Designing a minibinder for the fatty acid-binding protein DegV

The target is the fatty acid-binding protein DegV from Bacillales.

Target sequence: MAKIAVVTDSTAYLTKDIIEKYHIHVVPLAVNFGTRSYREGLDLSTEDFYDMLKVEQELPTTSQPAIGDFVKLYEELAKEYDEAIAIHLSSGISGTMNTSLAAANMVEGIHVEVIDSEIACYAQGFMVIEAAQMVTEGKKLEEIKSRIEWVVKNIKAYFVVDDLSHLHRGGRLNAAQMIVGSILKIKPIIYFQDKKLEPFEKVRTKKKAFERILQLLDGDLKNGGKFKVSVIQGNVIEEAEELLNKIKETYPNVEVNISDFGPVIGVHTGPGTIGITWYRVANDTGSFSGKI

Starting minibinder: SLLEQLESLKEKIKEINEKYGLFKKYDFDSFDFSDLTEDQLKALIKAMSDFIEAKAKYLESNESDEEYFQKFMSADLIFKLAVVFLFEDDQ

Computed backbone of the complex, before any changes:
């Protein structure tokens, strides 16, 4: 049987326990404050990032991993593994997936399937965990790839940016200052479409935005099947806990956790962002799919 | 006059759209500009201009410069949000 490695980047925001349990190989992106660069999850925690964001005068930037980081990883994996599956944040918002693919094509002795998740955060994380579980079950690479590609097309994620003026801070939204001022009373729901961020719907309040997102979740849950759900939050843990509790009370059999808009994604979404992602787990007999 | 300033701004939006096709996914003729304030019209022009500039810089980098890519992605979202805010009804 081919030995298969599981690879992702740091924007999946997996917990340390999950990474260790499944032996997941994580390549970090970076956050830059001026000339100082911090590897996400290694040099900069999510909590420290949001604390720094409060005091920094200039907006931070982000950097994708260098191709050499992927080449080095795939060369080391080739010593132990026959194959790998690499799952990355959307190619519509970062060059990371294409850099990983280029590196995979440069390395001999391992076959790497590189998958565009077309999303980020724990929605990407769900795909990585599913792939890792299938590896532990002895599934073949082609079957894993086919399943993950189905998840890419069927996973849902919707989120609300709390205050577009945080994107305005530091001059980034100067042109949109009047629009941002008006949008602060209208909380657009944002989602991924064709690998890029899109407005989904215009709503007047954060409360109505969450009601709408929960309505979309309800519509999928009532059609039957098993789902995994994550409440994704950017420095608003208390709001995320309230939303999680509401989901658990309404759907006591749903597996739901809280995850992060971590530093790299948080550069773009800002503090106060909250969202919900969910997908239908496989109807596989004998598979345990409830682990988050 | 204020009326002349408003009509000049509306004409500029029309000219930019004719040159760059920014509303090609939308029925531009269905958009009602008559209720927009001077500040809203200026903000829309700025969002349109920022998107054009960011896209041009990214394309001039042969679609390879990461900073220009991120600025283009941000300007794209801001322009789409401006359209939604100014022209679409609430849910």

All structures and binding outcomes here are computed predictions, not measurements.

The first variant is K80M, in helix 3 of the binder. K80 lies against the target's E198 and P199 and forms a salt bridge with E198. The substitution is predicted to destabilize the complex, so the starting design remains the baseline. Methionine reaches the same residues but has no charge, which suggests that the salt bridge matters beyond simply filling the space.

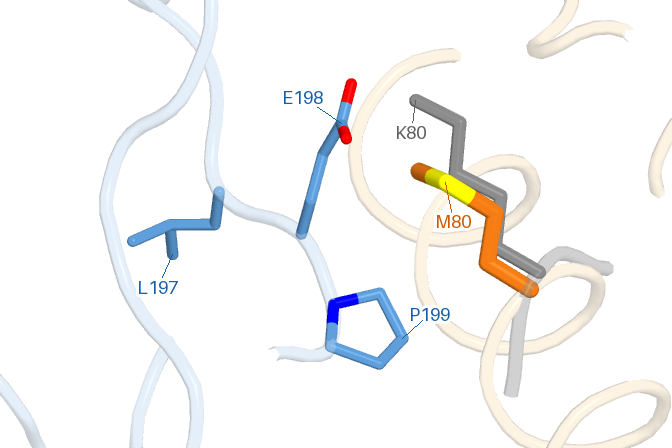
Binder substitution K80M near L197, E198 and P199, with the old side chain in gray, the new one in orange and target residues in blue. Only one of the repeated predictions is pictured each time, with dashes for its possible hydrogen bonds; a bond that most other predictions lack is treated as absent in the text.

Next is E66R+F85E, both in helix 3. E66 touches the target's S63 and Q64 and hydrogen-bonds to the Q64 backbone, while F85 rests on the target's S182, I183 and I186. This variant comes out behind in the prediction and is dropped. R66 stays nearby without the hydrogen bond. E85 forms salt bridges with the target's K202 and R204 but leaves the isoleucines. The new charge pairs apparently do not make up for the combined losses.

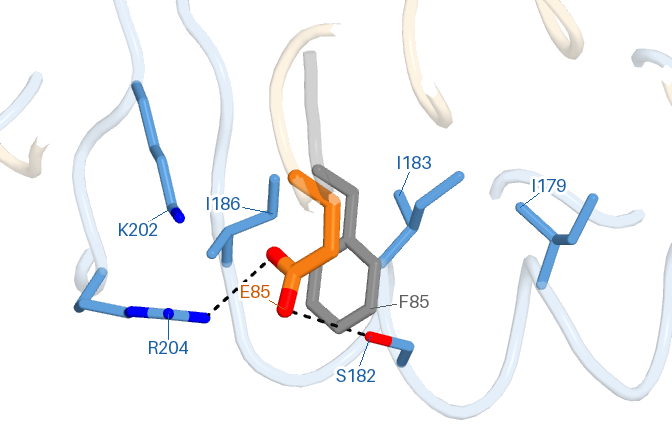
F85E with target residues I183, I186, K202 and R204.

E66Q+K80H changes the glutamate that bonds to the target's Q64 and the lysine that pairs with its E198. The variant is less likely to bind, by the model, and is set aside. No reliable binding arrangement emerges, so its contacts cannot be read. Histidine is short and mostly uncharged, making loss of the salt bridge one plausible cause.

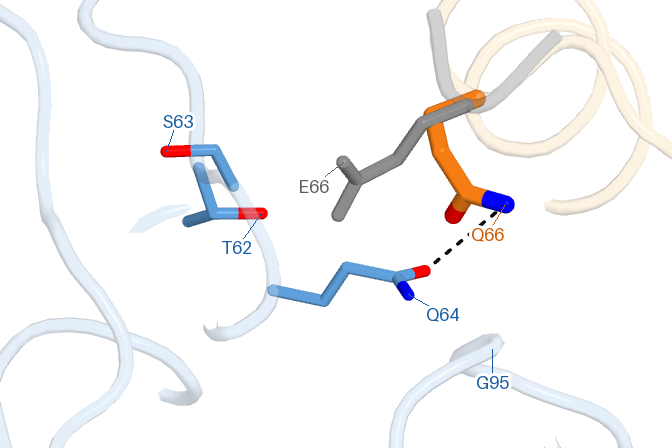
E66Q beside target residues T62, S63 and Q64.

In D50A+L81K, D50 of helix 2 has no lasting contact with the target, whereas L81 of helix 3 sits against the target's P188 and P199. The pair is predicted to be strongly deleterious and is discarded. Again the model cannot place the binder with confidence. Burying a lysine against nonpolar proline rings would be costly, although D50A may also contribute.

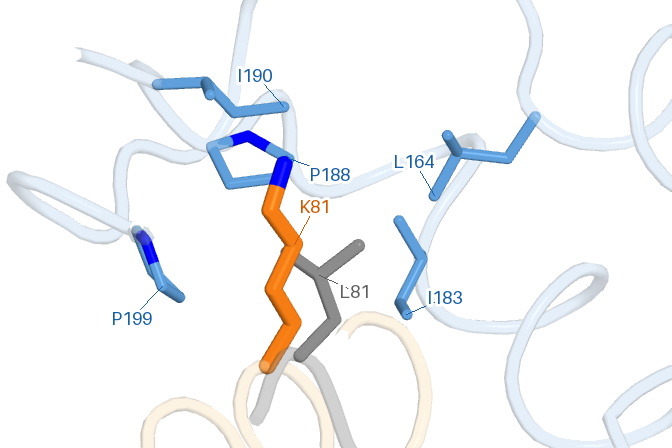
L81K laid onto the earlier design's pose, near target residues P188, I190 and P199.

D50E+E67Q alters positions in helices 2 and 3, neither of which steadily touches the target. It is predicted to stabilize the complex and becomes the baseline. E50 hydrogen-bonds to the target's H168 and the backbone of A175, and lies against N174 and A175. Q67 just grazes the target's T61. Elsewhere, binder K46 gains contact with the target's N174, and binder I78 with A175 and A176. Glutamate's extra methylene may bring the acid within reach of this patch, but the two substitutions share the credit.

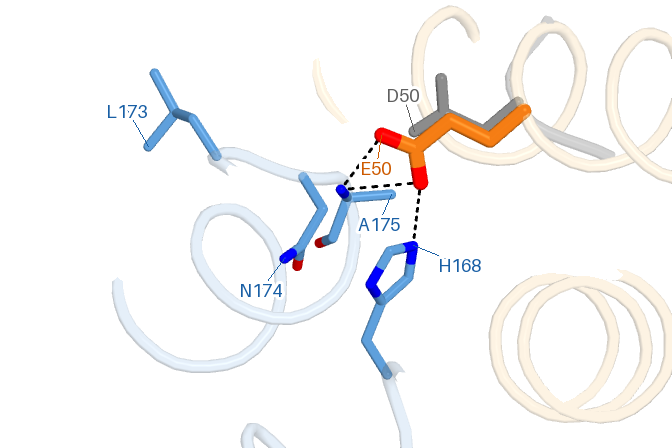
D50E with target residues H168, L173, N174 and A175.

D89E lengthens a residue in the binder's terminal loop that only brushes the target's K202. The change is predicted to be neutral and is not kept. E89 is just as peripheral, so extra reach seems to offer little here.

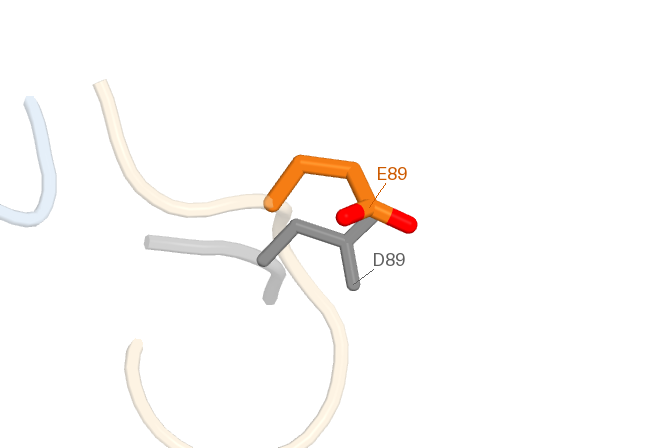
D89E, with no target residue close enough to be drawn.

E66S shortens the side chain that lies along the target's S63 and Q64 and bonds to the Q64 backbone. It comes out behind in the prediction, leaving the baseline unchanged. S66 retains only a faint contact with the target's T62. Serine is probably too short to replace glutamate, and the unsuccessful variants with arginine and glutamine here are consistent with a preference for the acid as well.

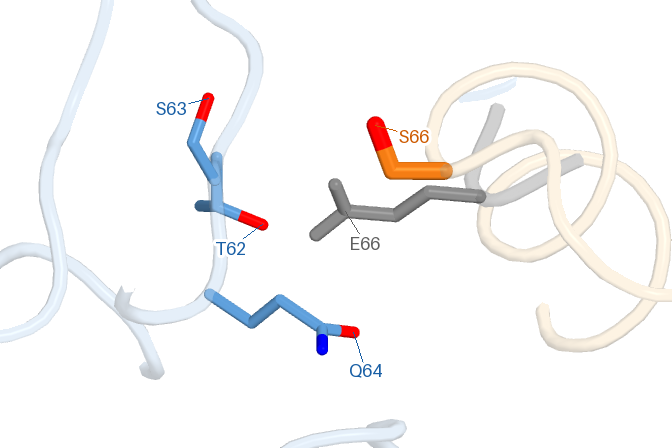
E66S beside target residues T62, S63 and Q64.

K24R changes a binder loop residue in marginal contact with the target's D194. The prediction is about level, and lysine stays. Arginine keeps the charge but finds no steady partner, suggesting that this contact contributes little to the baseline.

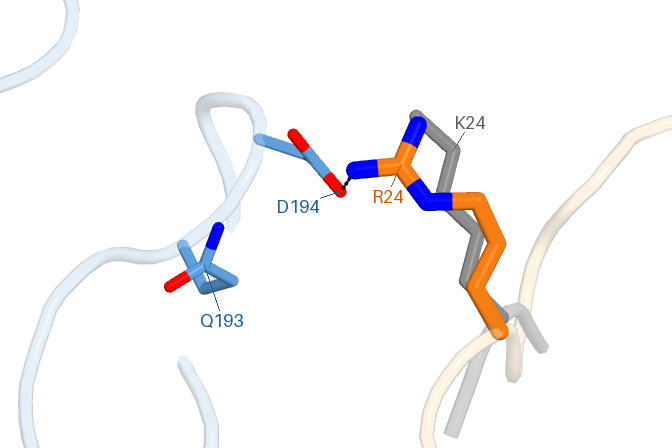
K24R near target residues Q193 and D194.

L3E+Q67E makes L3 of helix 1, which has no steady target contact, acidic, and restores the original glutamate where Q67 grazes the target's T61. By the model, this variant is less likely to bind, and it is dropped. Neither glutamate holds a target contact, and binder K46 and I78 lose the contacts they gained with D50E+E67Q. This hints that Q67 helps seat the binder, though L3E could instead be disturbing the binder's own fold.

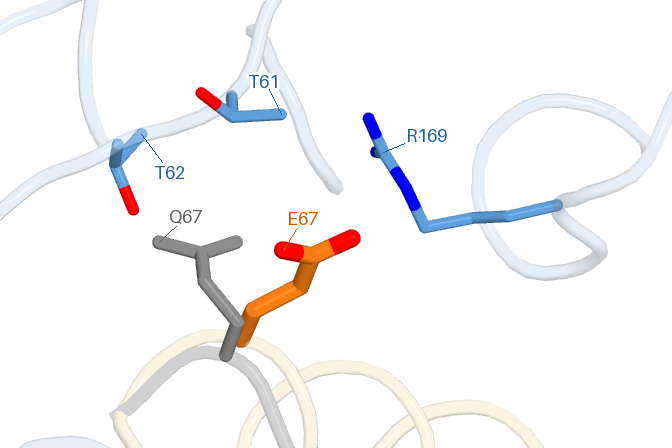
Q67E near target residues T61, T62 and R169.

K46A+L77Y comes next. K46 in helix 2 lies along the target's N174, A175 and M178, and L77 in helix 3 meets the target's L167, L197 and E198. The pair is predicted to be deleterious and is not carried forward. Y77 extends to the target's I190 and P199, but A46 loses its hold and binder I78 leaves the target's A175 and A176. A larger footprint at one position may not repay lost contact at another.

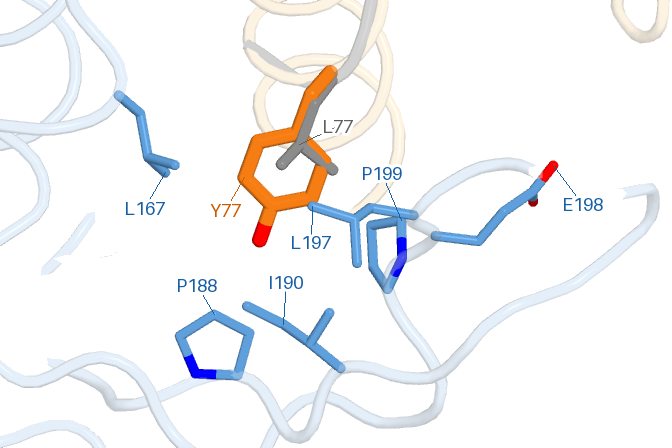
L77Y among target residues L167, I190, L197, E198 and P199.

K25F+Q70Y introduces aromatic rings at loop residue K25, which skims the target's Y191, and at Q70 in helix 3, which hydrogen-bonds to the target's R169 and to both side chain and backbone of T62. The variant is predicted to destabilize the complex and is set aside. F25 merely skims the target's P199. Y70 still bonds to T62 but loses the backbone and R169 bonds, and binder I78 again leaves its alanine partners. A rigid ring may fit this polar site less well than a flexible amide.

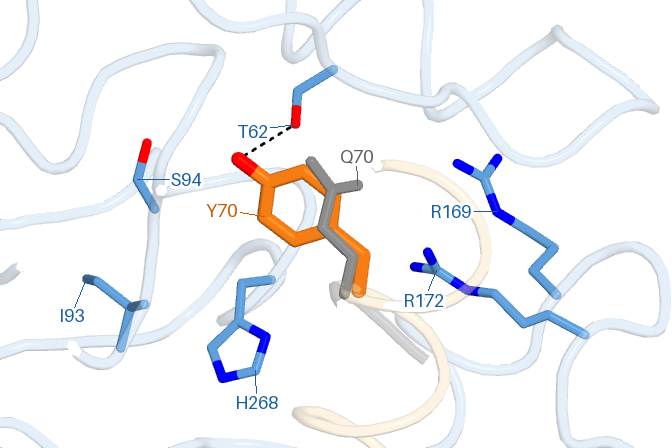
Q70Y with target residues T62, R169 and H268.

K42L+Q70N changes K42 in helix 2, at the fringe of the target's M178, and shortens the amide that bonds to the target's T62 and R169. It comes out behind in the prediction, and the baseline stands. L42 remains marginal, while N70 keeps T62 but loses R169. Both replacements of Q70 lose that arginine, so glutamine may have the right reach, although neither is tested alone.

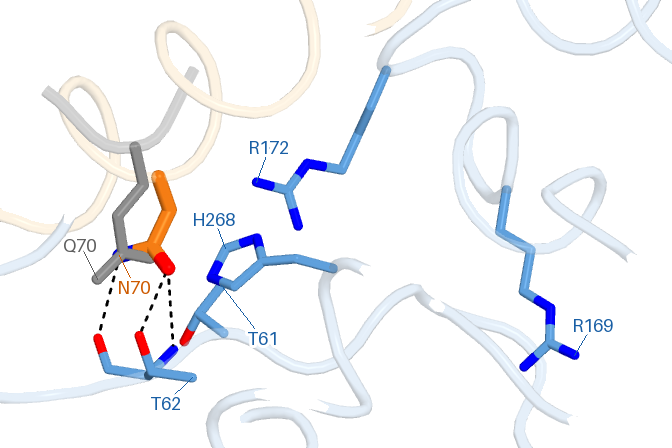
Q70N with target residues T61, T62 and R169.

K24T+I78W replaces the lysine near the target's D194 and the helix 3 isoleucine resting on the target's A175 and A176. The result is predicted to be neutral, and neither substitution is kept. T24 has no steady contact. The binder shifts, with W78 meeting the target's V161, L164, Q177 and V180 and binder A47 taking over the alanines. Binder K46, Q70 and L77 each give up some contact, so gains and losses may cancel.

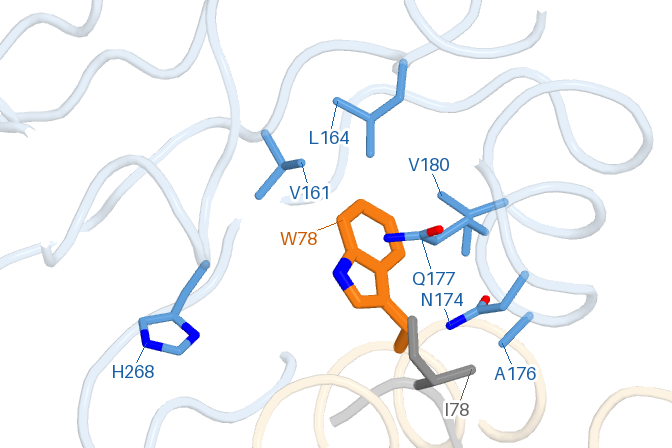
I78W among target residues V161, L164, Q177 and V180.

F69L+L86F exchanges residue types at opposite ends of helix 3. F69 covers the target's G92, I93 and S94, while L86 has no lasting contact. This variant is more likely to bind, by the model, and becomes the baseline. L69 keeps I93 and S94, and F86 lightly touches the target's I183. Binder E66 rearranges, trading its Q64 backbone bond for hydrogen bonds to the side chains of the target's Q64 and S94. The smaller leucine may make room for this, but its effect cannot be separated from that of L86F.

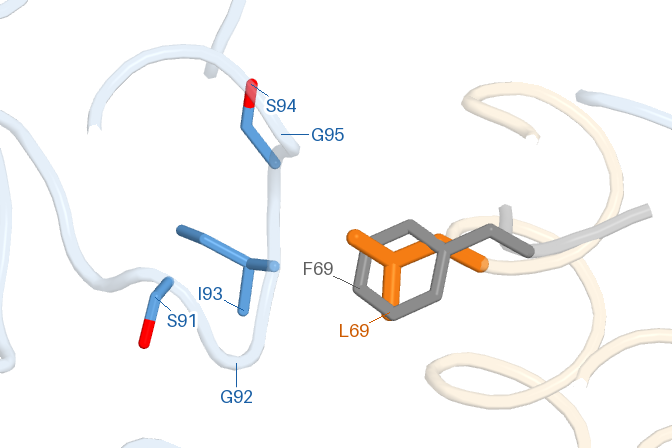
F69L beside target residues G92, I93 and S94.

L69R+V84K puts positive charges in helix 3, where L69 meets the target's I93 and S94 and V84 meets its P199 and K202. It comes out far behind in the prediction and is discarded. R69 keeps the same neighbors, K84 touches the target's P199 and F200, and binder E66 loses its bond to the target's Q64. Likely costs are a charge pressed against the target's I93 and another placed near its positive K202.

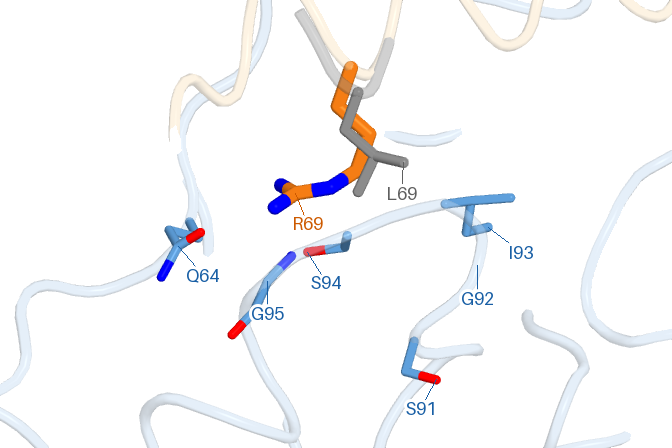
L69R near target residues Q64, I93 and S94.

L69M+F72L changes the same leucine, against the target's I93 and S94, along with helix 3 residue F72, which brushes the target's K196. The prediction is essentially unchanged, and the baseline is retained. M69 preserves the leucine's contacts, L72 has no steady partner, and binder M73 gains the target's L197. Position 69 appears to tolerate either nonpolar, nonaromatic side chain.

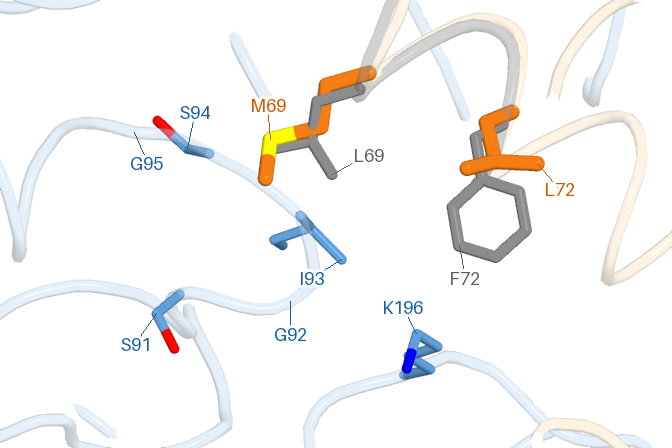
L69M+F72L with target residues I93, S94 and K196.

F85I changes the ring that contacts the target's L164, I183, I186, P188 and K202. It is predicted to be beneficial and becomes the baseline. I85 keeps I183, I186 and the backbone hydrogen bond to K202. Meanwhile, binder Q40 bonds to the backbone of the target's S182, binder F86 settles on I179, and binder D90 lies against R204. Unlike the earlier glutamate, isoleucine keeps the site nonpolar, and its smaller size probably lets neighboring residues approach the target.

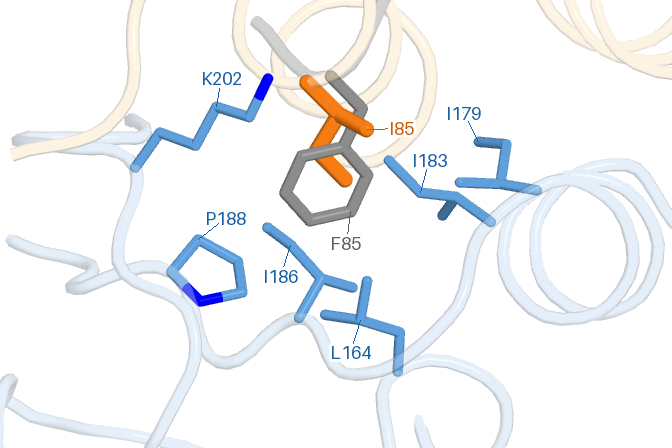
F85I among target residues I179, I183, I186 and K202.

The best design overall carries D50E+E67Q+F69L+F85I+L86F. It comes out far ahead of the start in the prediction, and its interface is modelled with confidence.

Final minibinder: SLLEQLESLKEKIKEINEKYGLFKKYDFDSFDFSDLTEDQLKALIKAMSEFIEAKAKYLESNESDEQYLQKFMSADLIFKLAVVIFFEDDQ

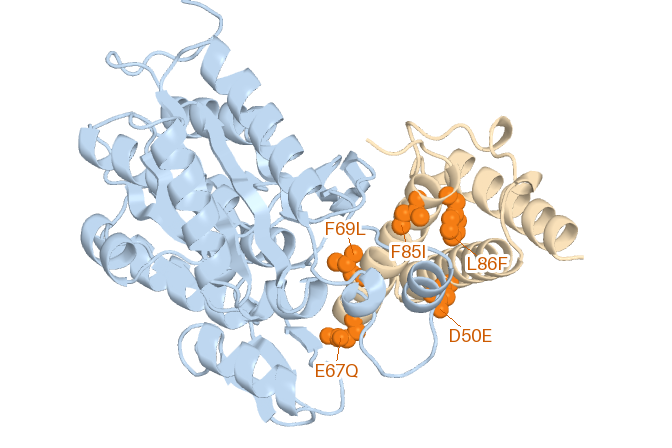
The final complex, with the target in pale blue, the binder in pale orange and side chains that differ from the start as orange spheres.

The predictions favor a binder whose helix 3 presents nonpolar side chains of moderate size: leucine or methionine at 69 against the target's I93, L77 against L167 and L197, L81 against P188 and P199, V84 against P199, and isoleucine at 85 against I183 and I186. Alongside these, binder I78 covers the target's A175 and A176, and binder F86 covers I179.

Around this core, they favor polar side chains with enough reach. Binder E66, Q67 and Q70 engage the target's T61 to Q64 segment, with E66 also bonding to S94. Binder K46 and E50 meet the target's N174 and A175, and binder K80 pairs with the target's E198. The binder's tail stays against the target's K202 and R204 throughout the retained designs that define this interface.

The predictions argue against shortening E66 or removing the charge of K80. Less directly, since these changes come in pairs, they also disfavor replacing Q70, trimming K46, or putting charges at nonpolar positions 69, 81, 84 and 85. Conservative changes at peripheral positions 24 and 89 make little predicted difference.